The target is a bacterial LysM domain-containing protein.

Target sequence: MRGVGWLLPWVLGLSACSFSQPAAPIRDAAHHGGHTVHHPVRPAIDRVTVREGDNLFRIAFDHGLDYRQLAQWNGLADPDKIRVGDSLRLTPPPERAPDDTPLVVNPAPPTVKSAPPTNAVEDMTDAAPSGWVWPAKGRVVTAFGGRAGAKGIDIAGKPNSPVLAAAPGRVIYVGAGLRGYGKLVIVKHSNILLSAYGHNDRVLVAEGQTVRLGQPIAAMGNTDAERVKLHFEIREYGKPVDPMTYLSGTPD

Starting binder sequence: MDEVRKFVRKMVRDIVPGPPETMRYIYDFVRDIVKDQGEEELMDEAVELMQKVRNGELPDDLLDD

Here is the predicted structure of the unmutated complex.
């Protein structure tokens, strides 16, 4: 009647056999995104959602990618067929690691990215110029924006009065073929800033020419205009902005 | 027509291989101008040229004029 005590204690001997390793593995804390994360790492930033007005080329530019690679990574036979709300991969898709080619050689020195553009054209790479002058003497007769949605200002002045470079830069366009602009000069001031000078009677500078602050670049006219005036635009990041934010004082 | 195309090509040629955002800014400017000129079909050409410039594939003769 006493065999009972021997059998049961043995059951707990099993507890050691499976030594489950409750090592405290770290939970990746990434399960809750959206805050001021303390990781400057790219959290799954290898994707982007297409927004209204996006196209594949623009998205590739925004992320420093080649659009053809971006299309390939996303299986897009037609780059123009992305839709608002699509999630695009910004990195190569995971490949089968089976071709794990060990890096037997020291990695090549950092390839000077073969984003070798054509031979670089010289340009001004400075930040925005710090000084601006009025490009013409006269009265502002058209303000930026307003009901007509003007993309710049118009300054009425005397025929043949000097039109000046409002800031230093390089002339990137001279032409008369854009309707509504007349004889037009465009000056690039930095990677983000352009200015345009329209309705000129005569242009005094050539494409590729460097111009200084206040340098005469044209004579005021009325080409494609209802009166003698300068049409003056500033483009910041490709978009028209109110030139008055750059110009100080009055044109007189 | 020919003048708007020349404008597009000149803007694209002046996209020096700089930061990617520079090319985007020229794209936005060109699109705005081309749209105002009623020549929106030139944007396909502009996009193609910008991609070639970015890839370093654009021969000089493609941007002459």
């Amino acid at each position: 009647m006493r065999g009972v005590g021997w059998l049961l204690p043995w059951v707990l001997g099993l507890s050691a056999c499976s030594f489950s390793q409750p090592a405290a593995p770290i939970r990746d804390a990434a399960h809750h995104g959206g805050h001021t994360v303390h990781h400057p790492v790219r959290p799954a930033i290898d994707r982007v959602t297409v927004r209204e007005g996006d196209n594949l080329f623009r998205i590739a530019f925004d992320h420093g990618l080649d659009y053809r690679q971006l299309a390939q990574w996303n299986g897009l036979a037609d780059p123009d067929k992305i839709r608002v709300g699509d999630s695009l991969r910004l990195t190569p898709p995971p490949e089968r690691a089976p071709d794990d080619t060990p890096l037997v050689v020291n990695p090549a020195p950092p390839t000077v990215k073969s984003a070798p553009p054509t031979n670089a054209v010289e340009d001004m790479t400075d930040a925005a110029p710090s000084g601006w002058v009025w490009p013409a003497k006269g009265r502002v007769v058209t303000a930026f924006g307003g009901r007509a949605g003007a993309k710049g200002i118009d300054i009425a002045g005397k025929p043949n009065s000097p039109v000046l470079a409002a800031a230093p830069g390089r002339v990137i366009y001279v032409g008369a073929g854009l309707r509504g602009y007349g004889k037009l000069v465009i000056v690039k001031h930095s990677n983000i800033l352009l200015s345009a000078y329209g309705h000129n009677d005569r242009v005094l500078v050539a494409e590729g020419q460097t111009v200084r602050l206040g340098q005469p670049i044209a004579a005021m006219g009325n080409t494609d205009a209802e009166r003698v005036k300068l049409h003056f635009e500033i483009r910041e990041y490709g978009k028209p902005v109110d030139p008055m934010t750059y110009l100080s004082g009055t044109p007189d | 027509m020919d003048e708007v195309r020349k404008f597009v090509r000149k803007m694209v040629r002046d996209i020096v291989p700089g930061p990617p955002e520079t090319m985007r800014y020229i794209y936005d400017f060109v699109r705005d101008i081309v749209k105002d000129q009623g020549e929106e079909e030139l944007m396909d050409e502009a996009v193609e040229l910008m991609q070639k410039v970015r890839n370093g594939e654009l021969p000089d003769d493609l941007l002459d004029d």

All structures and outcomes below came from prediction, and no affinity was measured.

## Variant 1: positions 19 and 55

Given P to T at position 19 and N to Q at position 55, the binder was predicted to bind much as before. Its P19 had only grazed target N191, and its N55 target D66 and R68. Neither replacement made a lasting contact, so little seemed at stake. The starting design remained the incumbent.

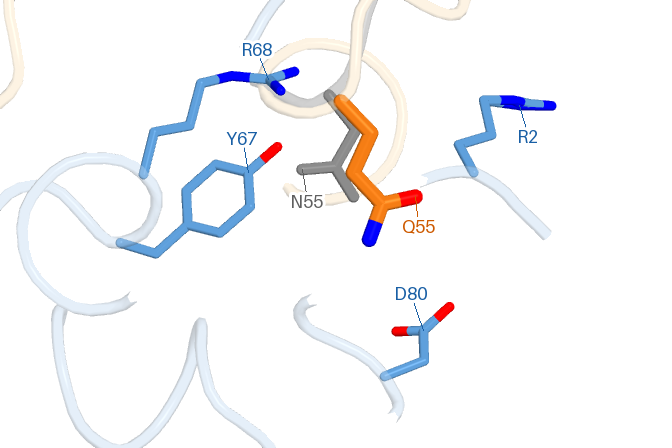
N to Q at position 55 near target Y67, R68 and D80, with the old binder overlaid on the new pose (old side chain gray, new orange, target blue). Only one of the repeated predictions is pictured each time, with dashes for its possible hydrogen bonds; the text goes by what most predictions agree on, which may be fewer bonds.

## Variant 2: positions 7, 13 and 17

F to V at position 7, R to H at position 13 and P to D at position 17 brought a large predicted loss in affinity. Binder F7 had rested against target Y173 and L178. Valine still reached both but offers less nonpolar surface, a plausible cause since the other sites had hardly engaged the target.

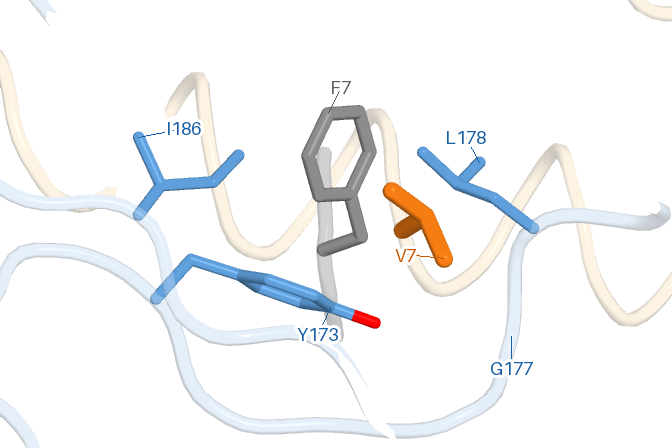
F to V at position 7 beside target Y173, G177, L178 and I186.

## Variant 3: positions 13 and 57

With R to H at position 13 and E to H at position 57, the modelled grip was about the same. Binder H13 met target R58 and F61, but the shifted pose drew binder M23 and R24 off F61, perhaps an even trade. Binder position 57 stayed unengaged. H13 now looked an unlikely cause of the previous loss.

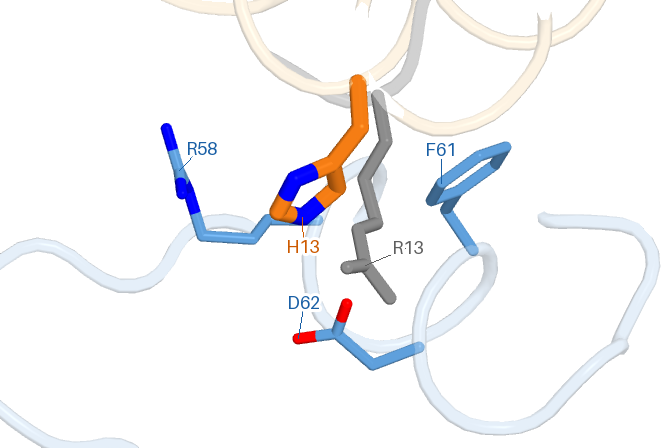
R to H at position 13 near target R58, F61 and D62, with the old binder overlaid.

## Variant 4: positions 25 and 54

For Y to S at position 25 and R to F at position 54, predicted binding strength grew. Binder Y25 had lain against target I192 and Y237; serine kept Y237 and hydrogen-bonded to the backbone of target G238. Position 54 moved from target F61 to Y67, pairing aromatic side chains, and binder T22 gained a hydrogen bond to target N191. Either change could have been responsible, and both entered the new incumbent.

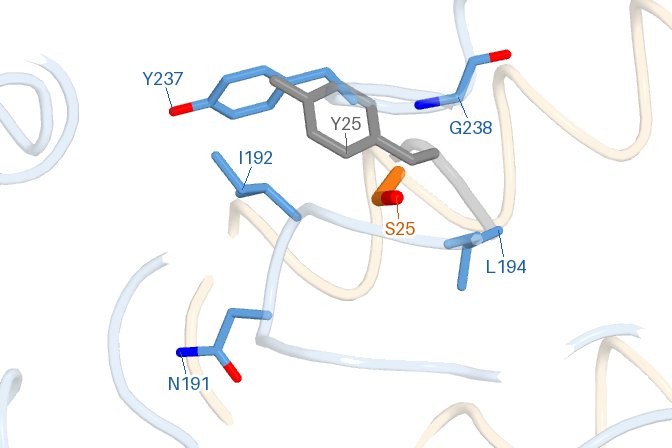
Y to S at position 25 beside target I192, Y237 and G238.

## Variant 5: positions 3 and 47

For E to D at position 3 and V to R at position 47, computed binding was steady. The shorter acid still touched target G177. Arginine gave up valine's contact with target R58, which apparently mattered little. Neither change was kept.

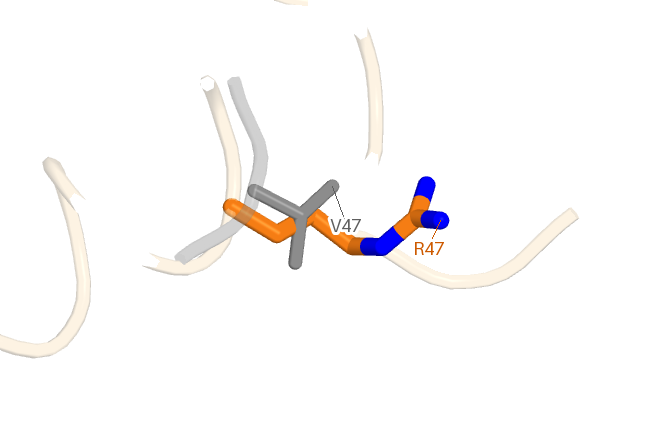
V to R at position 47, with the old binder overlaid and no target residue near enough to draw.

## Variant 6: positions 10, 22 and 24

K to R at position 10, T to H at position 22 and R to G at position 24 appeared to compromise predicted binding. Binder R10 kept the salt bridge to target E207 but not the hydrogen bond to the V174 backbone. Histidine lost threonine's hydrogen bond to the target N191 side chain, and glycine abandoned target F61. Any of these losses could have contributed.

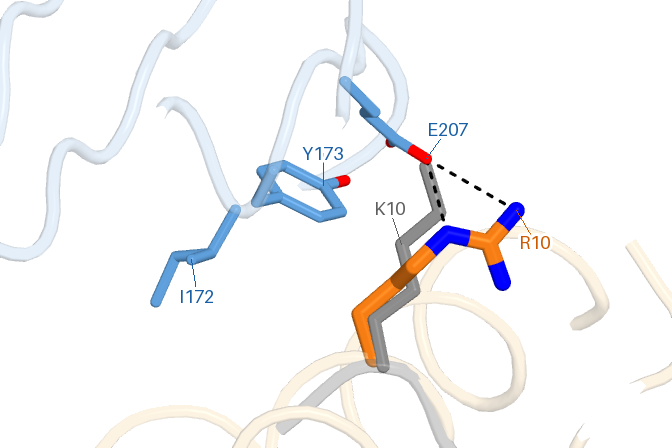
K to R at position 10 near target I172, Y173 and E207, with the old binder overlaid.

## Variant 7: positions 13, 29 and 37

Given R to H at position 13, F to E at position 29 and Q to Y at position 37, the binder was expected to bind far worse. Binder R13 had paired with target E207, Q37 had hydrogen-bonded to target R179, and F29 had nestled among target I186, L194, R235 and G238. No reliable pose emerged, so the cost of putting a charge in that largely nonpolar pocket could only be inferred.

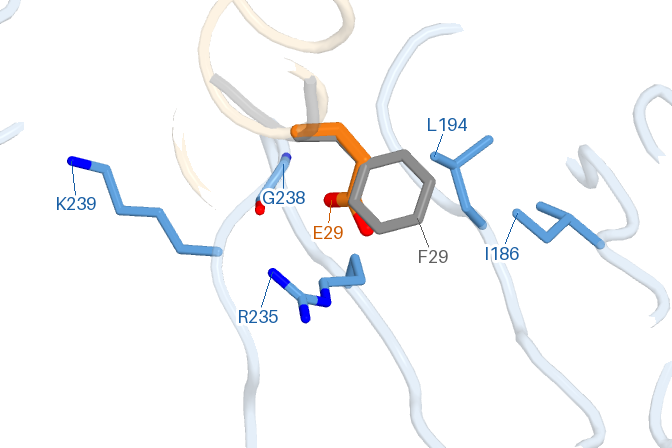
F to E at position 29, overlaid on the earlier pose near target I186, L194 and R235.

## Variant 8: positions 11, 24 and 47

The prediction for M to K at position 11, R to F at position 24 and V to D at position 47 was a large loss in affinity. The original residues had touched target I172, F61 and R58, respectively. The variant could not be placed with confidence, though a charged lysine facing nonpolar I172 was one possible problem.

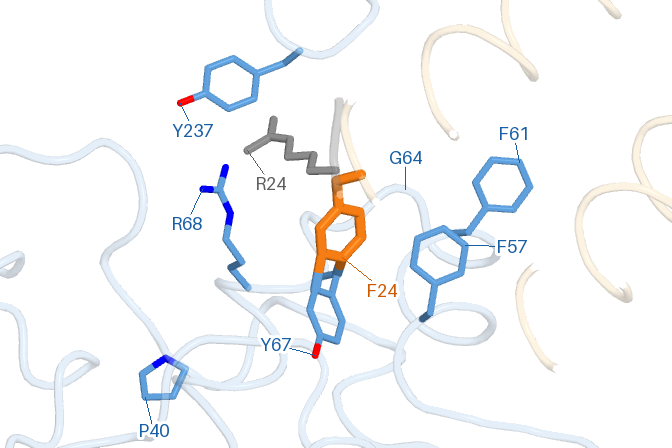
R to F at position 24, with target F57, F61 and Y67.

## Variant 9: positions 32 and 33

With D to N at position 32 and I to V at position 33, the modelled grip weakened. Binder D32 had formed salt bridges with target K151 and R235, whereas neutral asparagine hydrogen-bonded to the target G238 backbone. Valine kept target L178 but fell short of Y181. Lost charge, lost reach or both probably mattered.

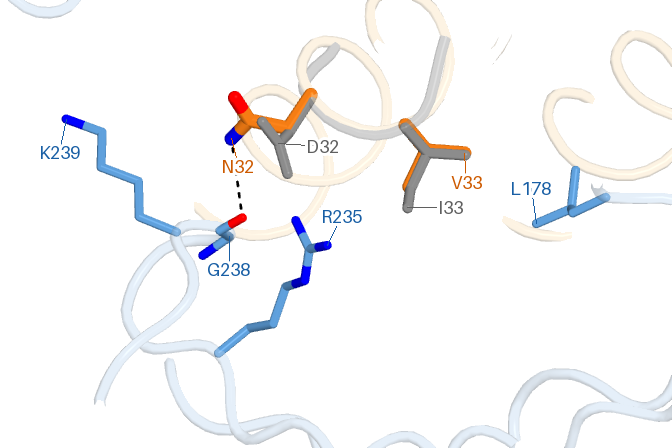
D to N at position 32 and I to V at position 33 near target L178, R235 and G238, with the old binder overlaid.

## Variant 10: positions 29 and 33

For F to Y at position 29 and I to F at position 33, predicted binding strength shrank sharply. The old side chains had fitted against target I186 and L194, and L178 and Y181, respectively. An added hydroxyl and a bulkier neighbor may have crowded this surface, but there was no trustworthy pose to confirm it.

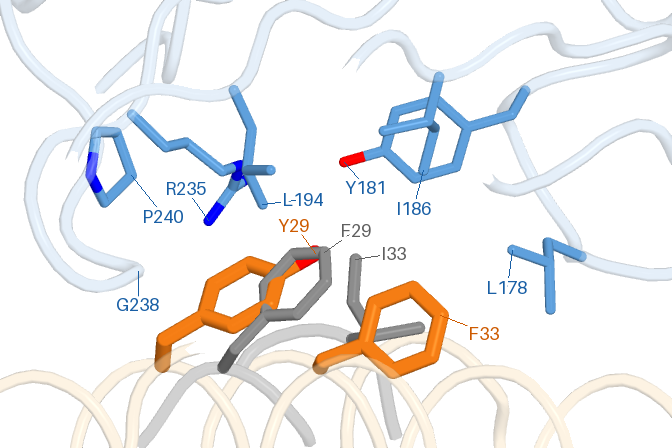
F to Y at position 29 and I to F at position 33, with target L178, Y181, I186 and L194.

## Variant 11: positions 18 and 23

For G to E at position 18 and M to F at position 23, computed binding was lower. Glycine's backbone hydrogen bond to target R68 gave way to glancing contacts. Phenylalanine touched target F57 and F61 as methionine had, and the contacts did not settle which change was responsible.

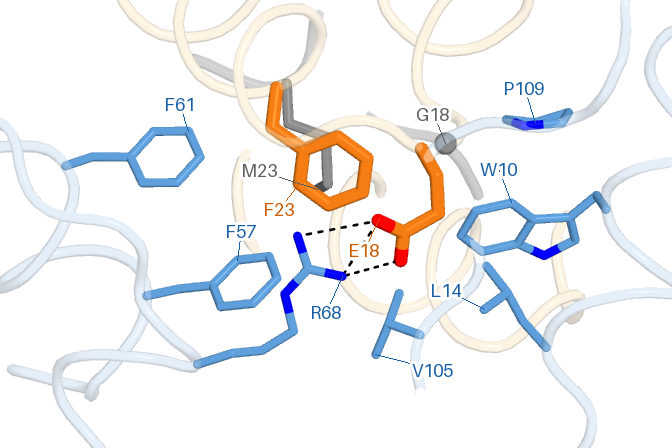
G to E at position 18 and M to F at position 23 near target F57, F61 and R68.

## Variant 12: positions 32, 44 and 55

D to H at position 32, D to S at position 44 and N to S at position 55 appeared to impair predicted binding. Histidine met target G238 and K239 instead of pairing with K151 and R235. Binder position 44 lost its salt bridge to target R58, while position 55 had little to lose. As in variant 9, the loss suggested a role for negative charge at position 32.

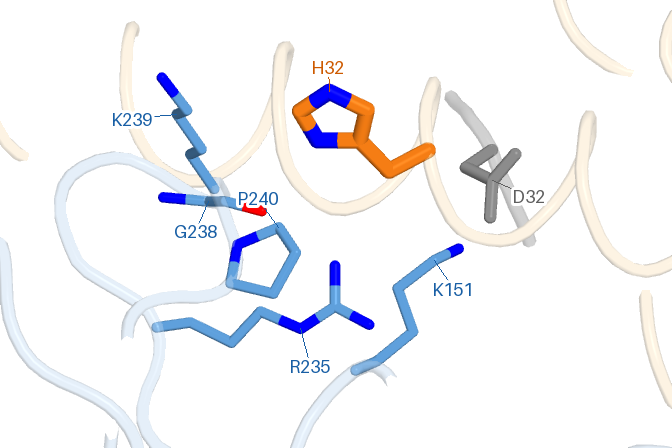
D to H at position 32 near target K151, R235, G238 and K239.

## Variant 13: positions 21 and 29

Given E to F at position 21 and F to I at position 29, the binder was expected to bind far worse. Position 21 let go of target I192 and Y237, and isoleucine at 29 no longer reached target I186. Being nonpolar may not have been enough to fill that pocket, although the two effects could not be separated.

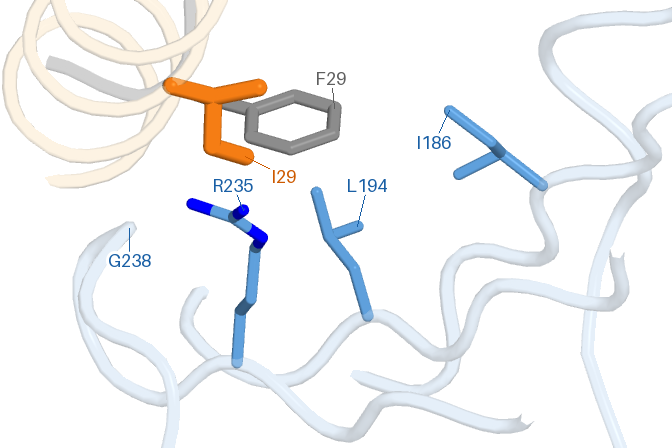
F to I at position 29 beside target I186, L194, R235 and G238.

## Variant 14: positions 24, 27 and 51

R to G at position 24, Y to V at position 27 and Q to L at position 51 gave a predicted loss in affinity. Glycine only brushed target F61, and valine lost tyrosine's hydrogen bond to target D62. Leucine exchanged hydrogen bonds to target N55 and D80 for contact with F57, which apparently did not compensate.

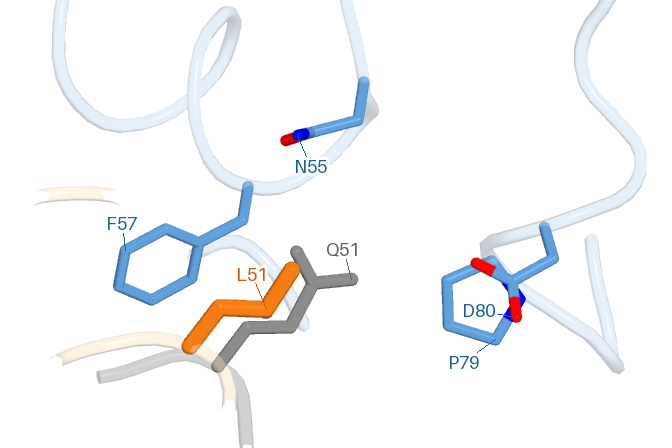
Q to L at position 51 near target N55, F57 and D80.

## Variant 15: positions 10, 17 and 18

With K to R at position 10, P to T at position 17 and G to L at position 18, the modelled grip improved. Arginine preserved lysine's links to target Y173, V174 and E207. Binder T17 and L18 made no lasting contact, and the hydrogen bond to target R68 disappeared, making it a doubtful explanation for variant 11.

Elsewhere, binder V4, F7 and M11 gained contacts with target L178, I186 and Y173, respectively, while binder D14 and I33 lost packing. The first helix may have settled better, but no single change could be credited. All three entered the new incumbent.

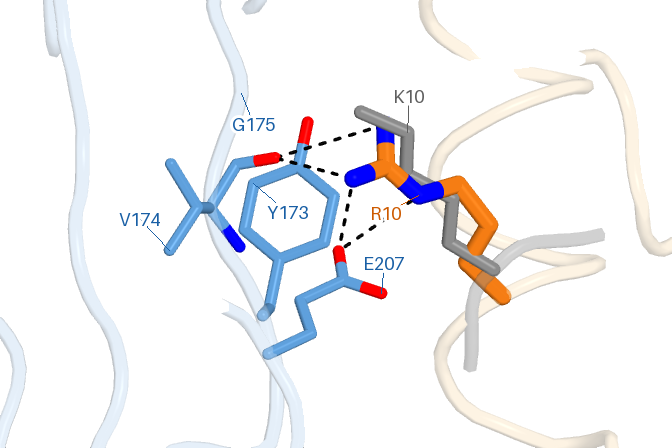
K to R at position 10 beside target Y173, V174 and E207.

## Variant 16: positions 3, 22 and 54

For E to D at position 3, T to H at position 22 and F to R at position 54, predicted binding strength fell steeply. Binder D3, tolerated earlier, still touched target G177. Likelier causes were histidine again losing the hydrogen bond to the target N191 side chain, and arginine leaving target Y67 for F61.

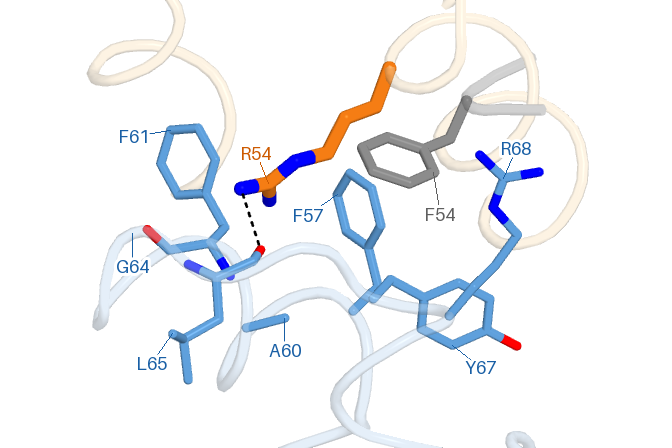
F to R at position 54 near target F57, F61 and Y67.

## Variant 17: positions 26 and 27

For I to M at position 26 and Y to L at position 27, computed binding was much lower. Neither site had steadily engaged the target in this incumbent, and the replacements reached target L194 and F61. However, binder F7 and M11 lost target I186, and binder V16 lost target F57. The new contacts may have displaced more valuable ones.

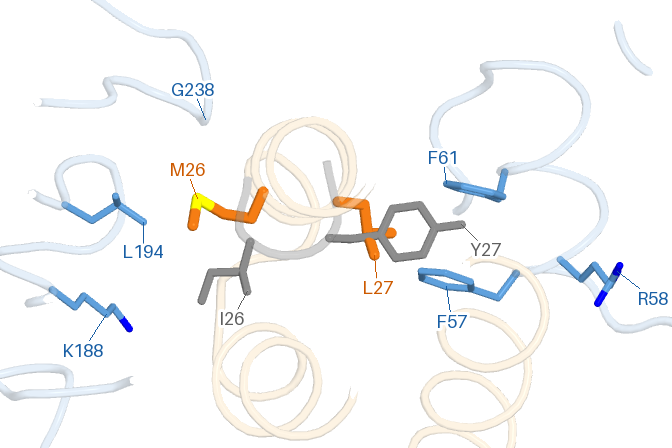
I to M at position 26 and Y to L at position 27 near target F57, F61 and L194.

## Variant 18: positions 47 and 54

V to I at position 47 and F to A at position 54 appeared neutral for predicted binding. Isoleucine kept target R58 and added F61. Alanine still touched target F57 and Y67, and its backbone hydrogen-bonded to Y67. A ring at position 54 thus seemed dispensable, at least alongside I47. The incumbent stayed.

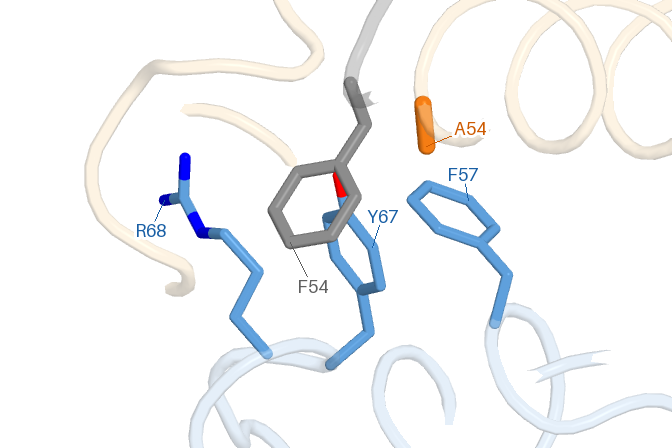
F to A at position 54 beside target F57, Y67 and R68.

## What the predictions favored

The best design combined the changes from variants 4 and 15, giving R10, T17, L18, S25 and F54, and was predicted to bind better than the start.

Final binder sequence: MDEVRKFVRRMVRDIVTLPPETMRSIYDFVRDIVKDQGEEELMDEAVELMQKVFNGELPDDLLDD

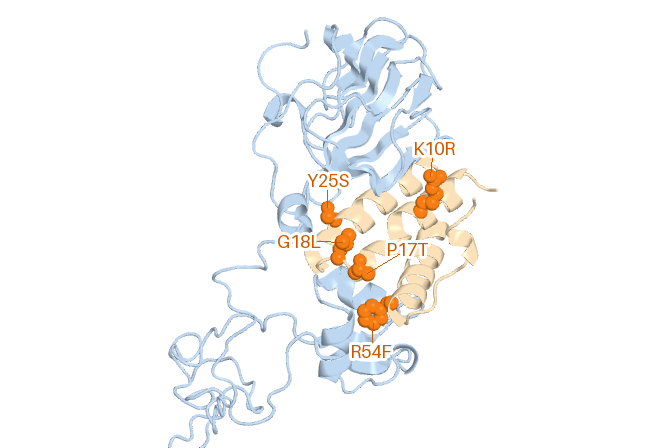
The final complex, with the target pale blue, the binder pale orange and side chains that differ from the start as orange spheres.

Because changes always came in groups, the preferences at single positions remained inferences. The predictions favored a nonpolar center, with binder F7, M11, F29 and I33 covering target I172, Y173, L178, Y181, I186 and L194. Binder M23, M50 and F54 covered an aromatic patch of target F57, F61 and Y67, where alanine also served at position 54.

Around these patches, they favored an acid at binder position 32 for target K151 and R235, and a base at 10 for target E207. Small hydroxyl-bearing residues at 22 and 25 suited target N191 and G238, while binder Q37 hydrogen-bonded to target R179.

The changes to avoid were those that accompanied predicted losses: replacing F29 even with a similar residue, removing the charge of D32, shrinking F7, putting a charge at 11, resizing I33, placing histidine at 22 or glycine at 24, and adding contacts at 26 and 27 at the expense of the first helix's packing.